Side-chain swaps in a minibinder against a HipA N-terminal subdomain 1 protein

Target, a HipA N-terminal subdomain 1 domain-containing protein from Betaproteobacteria: MTQHYYPTEHQGKPATIMMGWDRPLQGFFMVIEDGQNRGKYIYSNLDDPELIQFGGLPPCLDPFLAKLEALGLSVPDVMLDAIELDAALNEGNRRVEYNRDGSVKPQENKSAGR

Starting minibinder, 92 residues: GVDITVGADGTVEIDIDDSLVESAEAERNDDGTITVTLELADGEEITVTADAEFESPAPQYVPPDNPDIDASVIQRRNPDTGSVRIEVYVDQ

Modelled complex:
């Protein structure tokens, strides 16, 4: 799956948004992780009752954009464009980290699976 | 996919319904983790280390330990029994 990481704040506390294209399952995903408790999600597509008809993986980003807005969050437009391109190209195993200003952090040649 | 259920007592049940997967193993470790190893038909290996004692009953993504293989790994903990279900989907 493609993994796009964006650092943000939720209710004044650090959080991380991870979004992407899940190639094995052929749908988009989004999780919002508590920055103080790794593995603890503020939101997960896999647990969203509104996404049951899609098995948690909708065919477009619109439900996730609505969820971000409801939580008072946003992500860079360049990140959304890159995720759409990943789906159009059916990309897999790809990791991108963003800075708070929306610029892409330098990529490492060897990913550590984060 | 591959469906792995690990009981609180360390009992393991594995259902391989994926022609890309040659074999699967799982072990519940003393440190509260579960190690899953899949051997693929092409000789590649997927290793997953899952936290079996996470608080939420909600499903969680678990990144594979080997990032070069495209897989979707989802874990779910039953809070009543302590068993963990791990589903692995490998891309063709």
């Amino acid at each position: 799956m493609t993994q796009h990481y964006y650092p943000t704040e939720h209710q004044g506390k650090p959080a991380t948004i991870m979004m992407g294209w899940d190639r094995p399952l052929q749908g988009f995903f989004m999780v919002i992780e508590d920055g103080q408790n790794r593995g603890k999600y503020i939101y997960s597509n896999l647990d969203d009752p509104e996404l049951i008809q899609f098995g948690g993986l909708p065919p477009c980003l619109d439900p996730f954009l609505a969820k971000l807005e409801a939580l008072g969050l946003s992500v860079p437009d360049v990140m959304l464009d890159a995720i759409e391109l990943d789906a159009a190209l059916n990309e897999g195993n790809r990791r991108v980290e963003y800075n708070r200003d929306g610029s892409v952090k330098p990529q490492e040649n060897k990913s550590a699976g984060r | 996919g591959v469906d792995i259920t690990v009981g609180a007592d360390g009992t393991v049940e594995i259902d391989i319904d994926d022609s890309l997967v040659e074999s699967a193993e799982a072990e519940r470790n003393d440190d509260g983790t579960i190690t899953v190893t899949l051997e693929l038909a092409d000789g590649e290996e997927i290793t997953v280390t899952a936290d079996a004692e996470f608080e939420s009953p909600a499903p969680q993504y678990v990144p594979p330990d080997n990032p070069d293989i495209d897989a979707s790994v989802i874990q779910r903990r039953n809070p009543d029994t302590g068993s963990v279900r791990i589903e692995v989907y490998v891309d063709q």

The site combines a hydrophobic patch (target Leu25, Phe29, Tyr41 and Leu46) with a more polar stretch (target Asp22, Arg23 and Asn93). A binder loop carries Pro59, Gln60 and Tyr61 across the patch. One binder strand presents Asp70, Ser72 and Ile74, and the next presents Tyr89 and Asp91.

All structures and binding effects described here are computed, and none has been tested by experiment. Each round makes one or more swaps in the template, the best binder up to that point, and is compared with it.

Round 1. Pro63Ile changes a binder loop residue that has no steady contact with the target. The swap is expected to raise affinity. Ile63 rests against target Gln3, and binder Pro59 gains contact with target Asp47. The branched side chain probably covers surface that proline cannot reach. Ile63 enters the template.

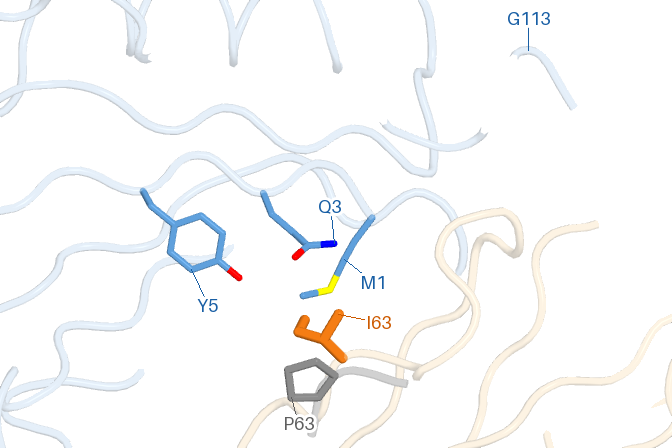
Pro63Ile near target Met1, Gln3 and Tyr5, with the old side chain in gray, the new one in orange and target residues in blue. Only one of the repeated predictions is pictured each time, with dashes for its possible hydrogen bonds; the text counts only contacts that most of the models share.

Round 2. Asp68Glu + Ile69Leu alters two loop residues that only graze target Asn93. The resulting binder is predicted to be about as tight as the template. Glu68 has no steady contact, Leu69 remains marginal, and binder Pro59 loses target Asp47. Both swaps conserve the chemistry of peripheral residues, which may explain the indifference. Neither is kept.

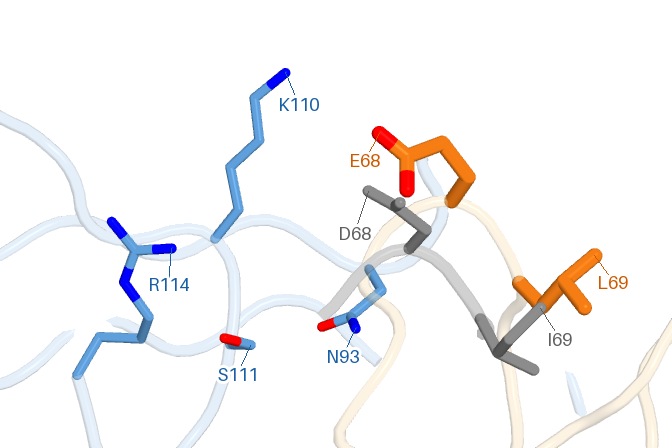
Asp68Glu + Ile69Leu near target Asn93, Lys110 and Ser111.

Round 3. Ser72Ala + Asp91Tyr replaces two strand residues. Ser72 hydrogen-bonds to target Asp22 and lies against Pro24 and Leu25, while Asp91 forms a salt bridge with target Arg23. With both swaps, the binder is impaired in predicted binding. Ala72 keeps the nonpolar contacts but loses the hydrogen bond. Tyr91 gives up the salt bridge, although it touches target Arg23 and Pro24 and hydrogen-bonds to target Asn90. Either polar loss could be responsible, and the template stands.

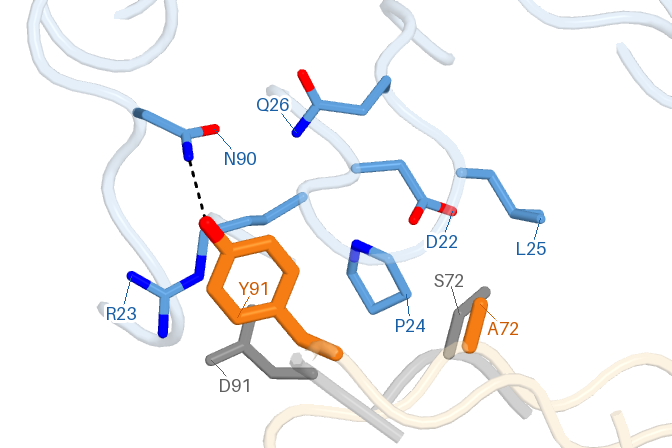
Ser72Ala + Asp91Tyr near target Asp22, Arg23, Pro24, Leu25 and Asn90.

Round 4. Arg76Glu reverses the charge of a strand residue with no lasting target contact. It is expected to leave affinity essentially intact. Glu76 also finds no partner, so this position probably lies too far out for its charge to matter. Arg76 stays.

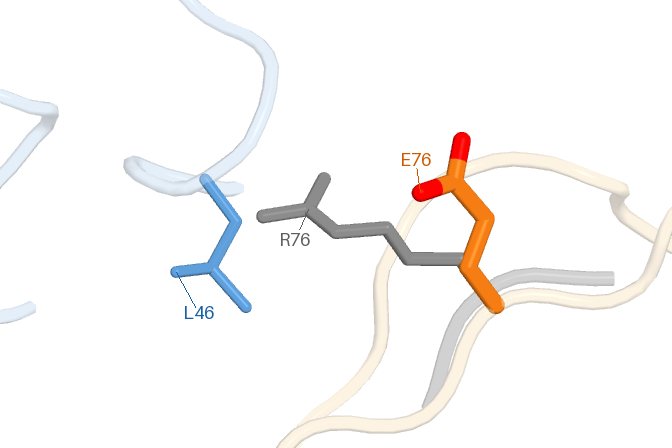
Arg76Glu with target Leu46.

Round 5. Asp91Glu lengthens the acid that pairs with target Arg23. The variant is modelled as binding about as tightly as the template. Glu91 preserves both the salt bridge and the packing, perhaps because the flexible arginine can meet either length. The swap is not adopted.

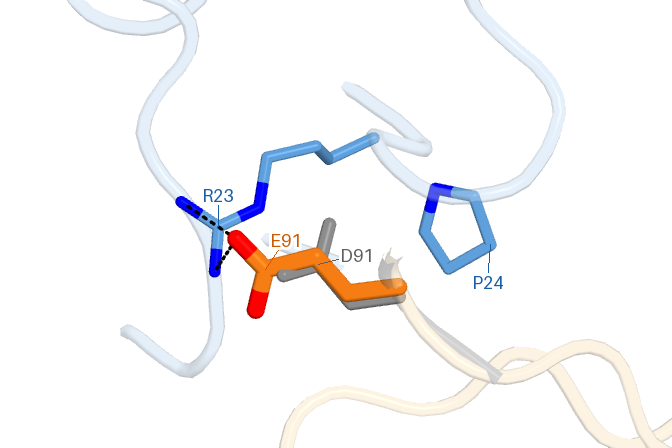
Asp91Glu beside target Arg23 and Pro24.

Round 6. Phe54Trp + Asp70Asn changes a loop residue that brushes target Gly39 and a central strand residue. Asp70 pairs with target Arg23, hydrogen-bonds to the backbone of target Met1, and fits against Pro24, Gly92 and Asn93. Predicted binding is effectively unchanged. Trp54 stays marginal, and Asn70 retains everything except the salt bridge. Shape and hydrogen bonding may therefore matter more than charge at position 70. The template is retained.

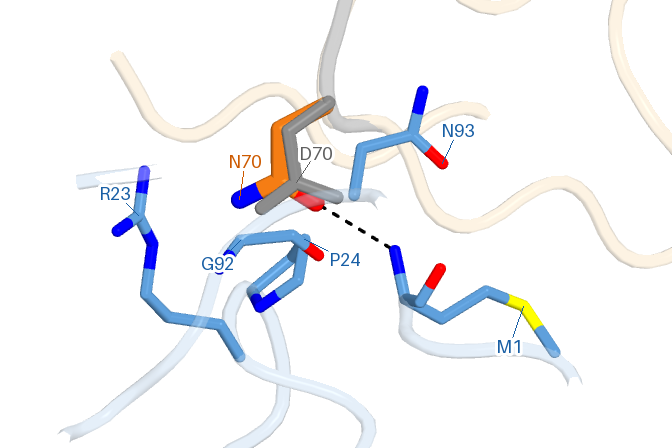
Asp70Asn among target Met1, Arg23, Pro24, Gly92 and Asn93.

Round 7. Ile63Leu + Val90Ser replaces the loop residue lying against target Gln3 and a strand residue with little contact to target Pro24. The pair is expected to preserve affinity. Leu63 still meets Gln3, and Ser90 is as peripheral as valine. Either aliphatic isomer appears to serve at position 63, and neither swap goes forward.

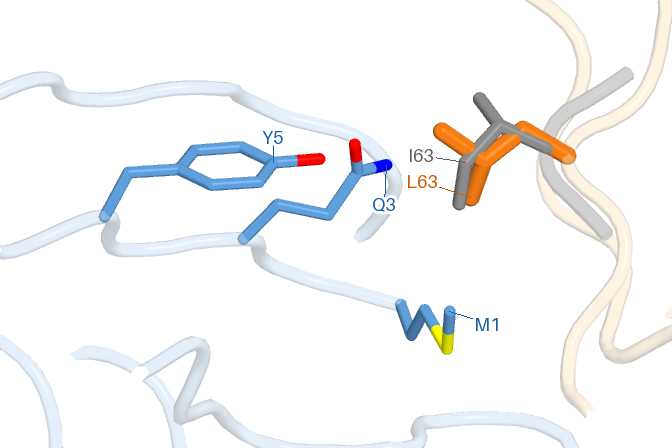
Ile63Leu near target Met1, Gln3 and Tyr5.

Round 8. Gln60Asn shortens a loop residue that touches target Gly39 and Tyr41 and hydrogen-bonds to the Gly39 backbone. The result is predicted to bind about as well as the template. Asn60 keeps only Tyr41, while binder Asp70 gains a hydrogen bond to the backbone of target Asn93. The Gly39 contacts seem dispensable, or their loss is offset. Gln60 remains.

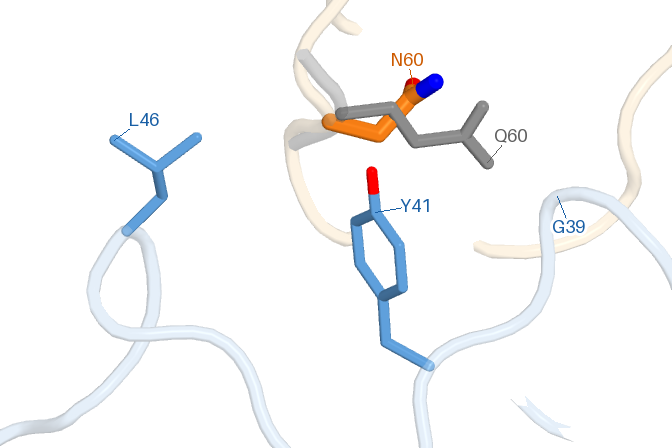
Gln60Asn near target Gly39, Tyr41 and Leu46.

Round 9. Pro64Val replaces a loop proline that makes no consistent contact. Carrying it, the binder is improved in predicted binding. Val64 has no steady contact either, but binder Asn66 gains a backbone hydrogen bond to target Asn93. The benefit is probably indirect, as removing the proline ring may let the loop settle against the target. Val64 joins the template.

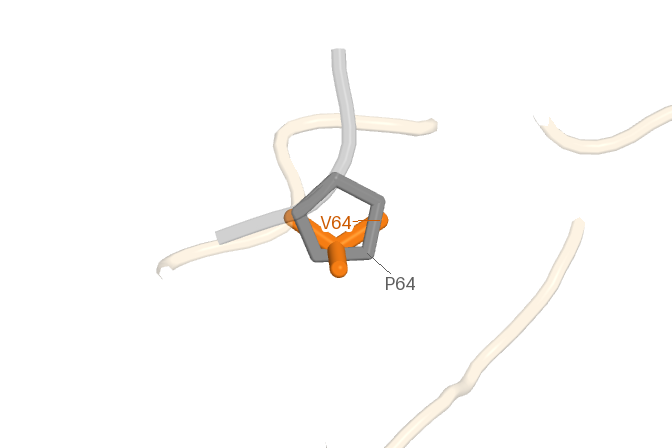
Pro64Val, with no target residue close enough to be drawn.

Round 10. Ser72Asp puts an acid in place of the hydroxyl that hydrogen-bonds to target Asp22. It is expected to lower affinity sharply. Asp72 still touches target Pro24 and Leu25, but now holds a negative charge close to Asp22, and binder Ile63 loses contact with target Met18. Replacing a hydrogen bond with repulsion is the likely cause. The swap is discarded.

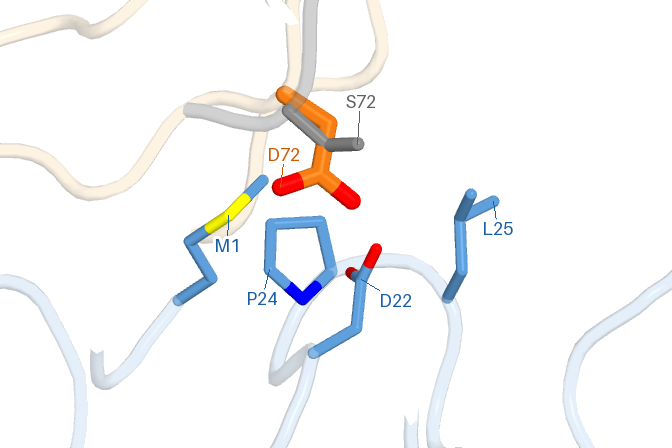
Ser72Asp near target Asp22, Pro24 and Leu25.

Round 11. Phe54Ile + Gln60Ser alters two loop residues. Phe54 has no steady contact in this template, while Gln60 touches target Tyr41 and bonds to the backbone of target Gly39. The variant is computed to be about as tight a binder as the template. Ile54 just reaches Gly39, and Ser60 keeps Tyr41 without the hydrogen bond, which again appears dispensable. The pair is not carried forward.

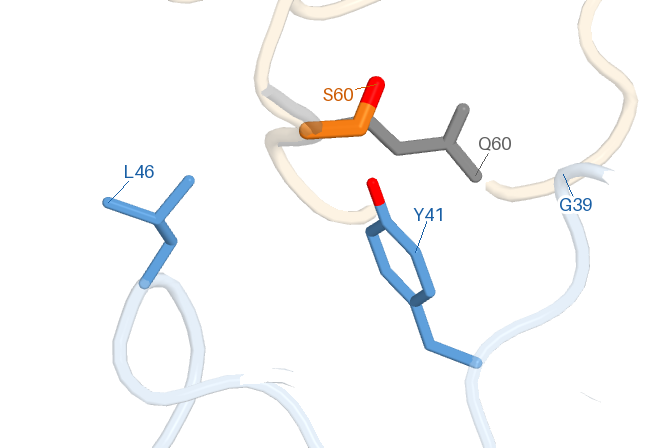
Gln60Ser near target Gly39, Tyr41 and Leu46.

Round 12. Ala71Phe enlarges a strand residue in light contact with target Met1 and Pro24. Predicted binding is impaired. Phe71 only skims Pro24, and binder Tyr61 loses contact with target Val31. The ring finds no pocket and may shift the binder's seating. Ala71 is retained.

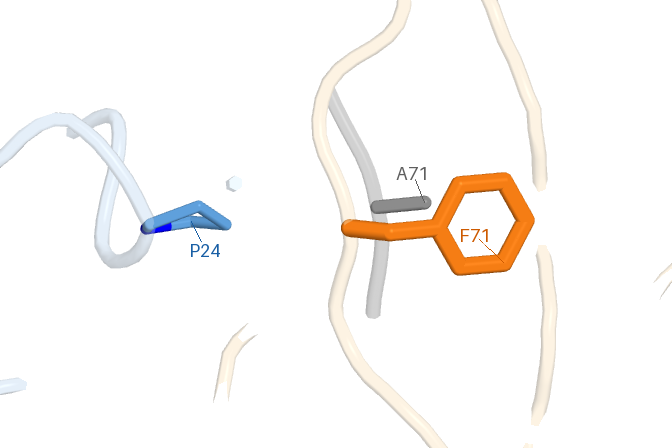
Ala71Phe beside target Pro24.

Round 13. Asp70Gly + Ile74Thr changes two residues on the same strand. Asp70 engages target Met1, Arg23, Pro24, Gly92 and Asn93, and Ile74 lies against target Leu46. The pair is expected to lower affinity greatly. No reliable bound arrangement emerges, so new contacts cannot be assigned. Glycine removes a well-connected side chain and may loosen the strand, while threonine makes a hydrophobic contact smaller and more polar. Their shares cannot be separated, and both are dropped.

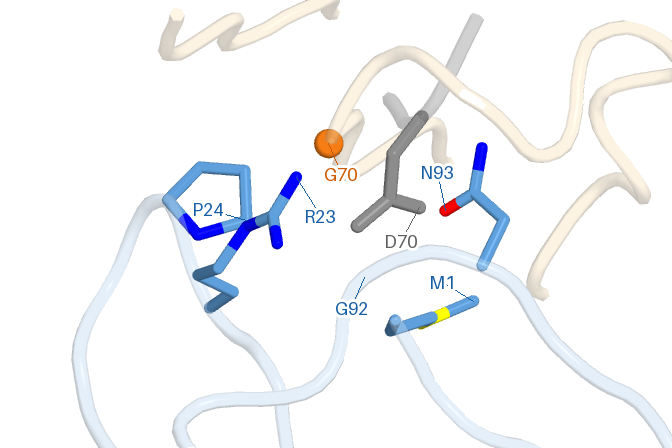
Asp70Gly with target Met1, Arg23, Pro24, Gly92 and Asn93.

Round 14. Ile46Leu + Ala71Glu replaces a strand residue with no steady target contact and the alanine that grazes target Met1 and Pro24. The resulting binder is predicted to be tighter than the template. Binder Leu46 stays out of the interface, while Glu71 forms a backbone-to-backbone hydrogen bond with target Met1. Binder Tyr61 trades its hydrogen bond to target Asp22 for one to Asn45. Better seating of the strand is plausible, but neither swap is isolated. Both enter the template.

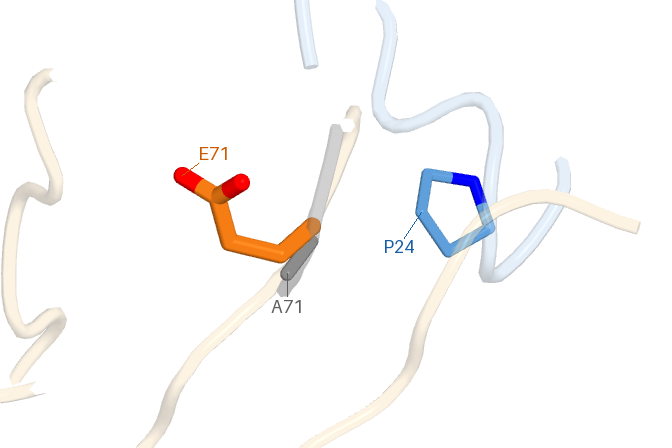
Ala71Glu beside target Pro24.

Round 15. Ser72Ala, now alone, removes the hydroxyl that bonds to target Asp22. The binder is strongly impaired in predicted binding. Ala72 still meets target Pro24 and Leu25. Binder Tyr61 returns to target Asp22 and loses Val31 and Asn45, and binder Ile63 loses target Gln3. Together with round 10, this suggests that Asp22 needs a hydrogen-bond donor at position 72, which Tyr61 cannot replace. Ser72 stays.

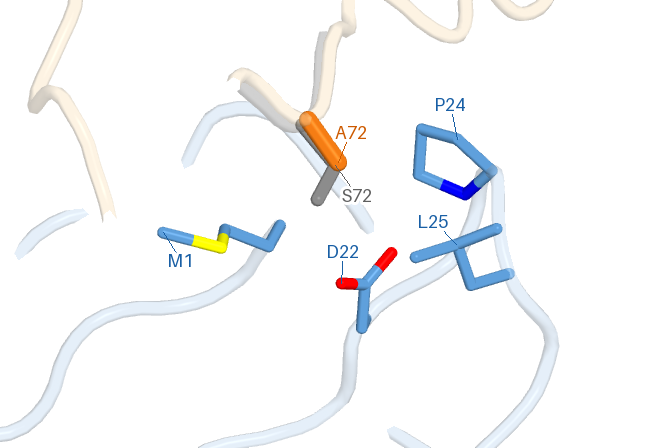
Ser72Ala near target Asp22, Pro24 and Leu25.

Round 16. Ile69Lys + Glu71Ala changes a loop residue at the fringe of target Asn93 and reverts the residue whose backbone bonds to target Met1. The pair is expected to lower affinity. Lys69 remains marginal, and Ala71 loses the backbone bond. Binder Ala58 also loses target Asp47, and binder Asp70 its packing against target Arg23. This fits a useful role for Glu71, although the lysine may contribute to the decline. The template stands.

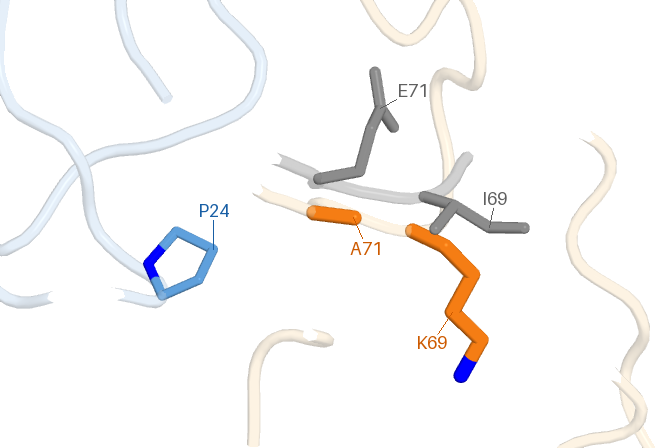
Ile69Lys + Glu71Ala with target Pro24.

Round 17. Gln60Ser, by itself, shortens the residue that touches target Tyr41 and bonds to the backbone of target Gly39. The variant is modelled as a tighter binder than the template. Ser60 keeps only Tyr41, while binder Asp91 gains target Pro24 and binder Ala58 loses target Asp47. These contacts do not clearly explain the gain. The same swap was neutral alongside Phe54Ile in round 11, so its value may depend on the surrounding sequence. Ser60 is carried forward.

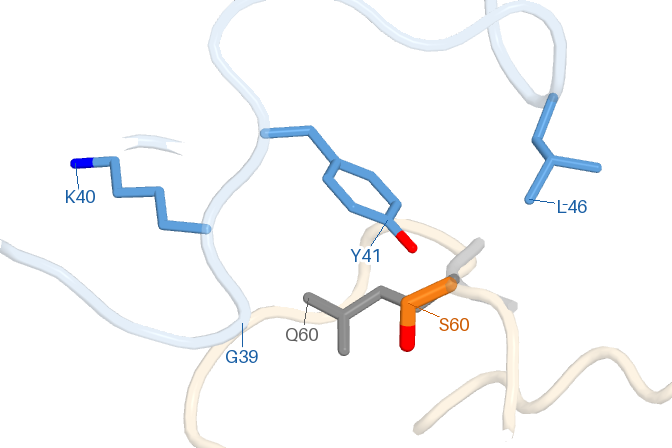
Gln60Ser near target Gly39, Lys40, Tyr41 and Leu46.

Round 18. Phe54Ile replaces a loop residue with no steady target contact. Predicted binding is about the same. Ile54 now lies against target Gly39, but target Lys110 loses a backbone hydrogen bond with binder Val64 and a salt bridge with binder Glu71. The gain and losses may cancel, or all may be minor. Phe54 remains.

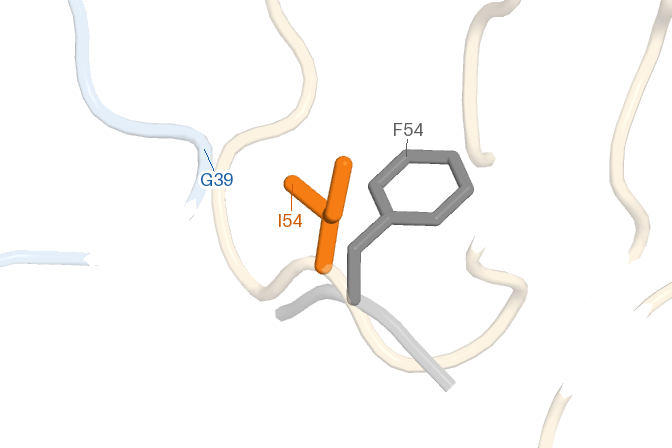
Phe54Ile beside target Gly39.

Round 19. Glu22Arg + Phe54Ile changes a strand residue and a loop residue, neither in steady contact with the target. The pair is expected to lower affinity severely, and the model finds no trustworthy placement for the binder. Since Phe54Ile alone is neutral on this template, suspicion falls on Glu22Arg or on the combination. Interface contacts offer no explanation, though the charge reversal might disturb the binder's own fold. Neither swap is kept.

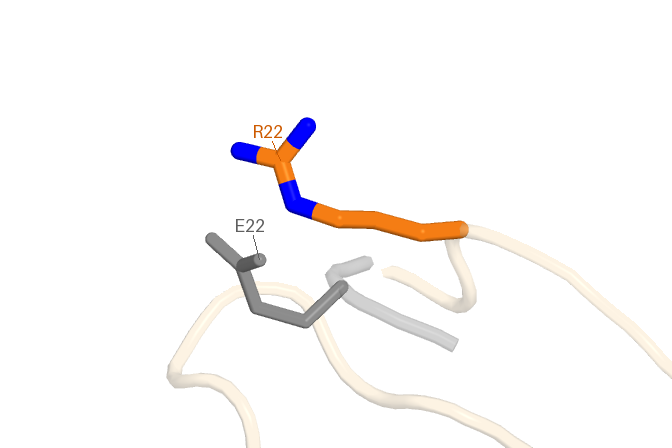
Glu22Arg laid onto the earlier design's pose, with no target residue close enough to be drawn.

The best design is the template from round 17, carrying Ile46Leu + Gln60Ser + Pro63Ile + Pro64Val + Ala71Glu. Its interface is modelled with confidence, and its predicted binding is far better than that of the starting design.

Final minibinder: GVDITVGADGTVEIDIDDSLVESAEAERNDDGTITVTLELADGEELTVTADAEFESPAPSYVIVDNPDIDESVIQRRNPDTGSVRIEVYVDQ

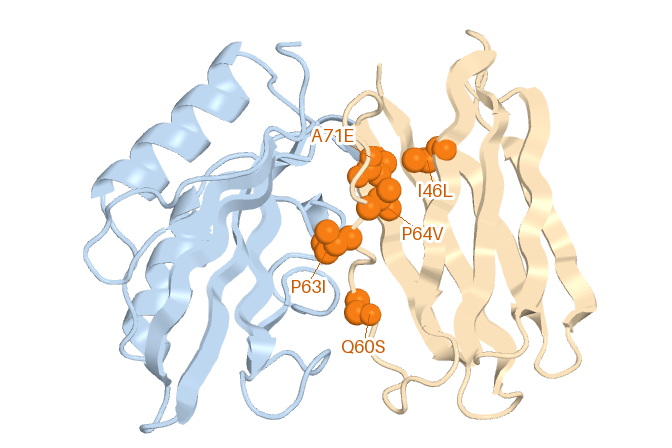
The final complex, with the target in pale blue, the binder in pale orange and side chains that differ from the start as orange spheres.

The predictions favor a binder that answers the target's polar stretch with a well-seated strand. The clearest preference is for serine at binder position 72, a small hydrogen-bond donor facing target Asp22. Position 70 suits aspartate or asparagine, fitting against target Pro24, Gly92 and Asn93 and bonding to the Met1 backbone. Either acid serves at position 91 opposite target Arg23. Glutamate at 71, introduced together with binder Leu46, accompanies a backbone bond to target Met1 and, in the final model, a salt bridge with target Lys110.

On the hydrophobic side, binder Tyr61 contacts target Met1, Phe29, Val31 and Leu46, binder Pro59 and Ile74 also meet Leu46, and binder Tyr89 covers target Leu25, although none of these is varied on its own. In the loop, the predictions favor isoleucine or leucine at 63 against target Gln3, valine over proline at 64 and, in the final context, serine at 60 beside target Tyr41. They tolerate the swaps tried at 68, 76 and 90. They disfavor alanine or aspartate at 72, phenylalanine at 71, and the pairs Asp70Gly + Ile74Thr and Glu22Arg + Phe54Ile, the last showing that residues outside the interface can still matter.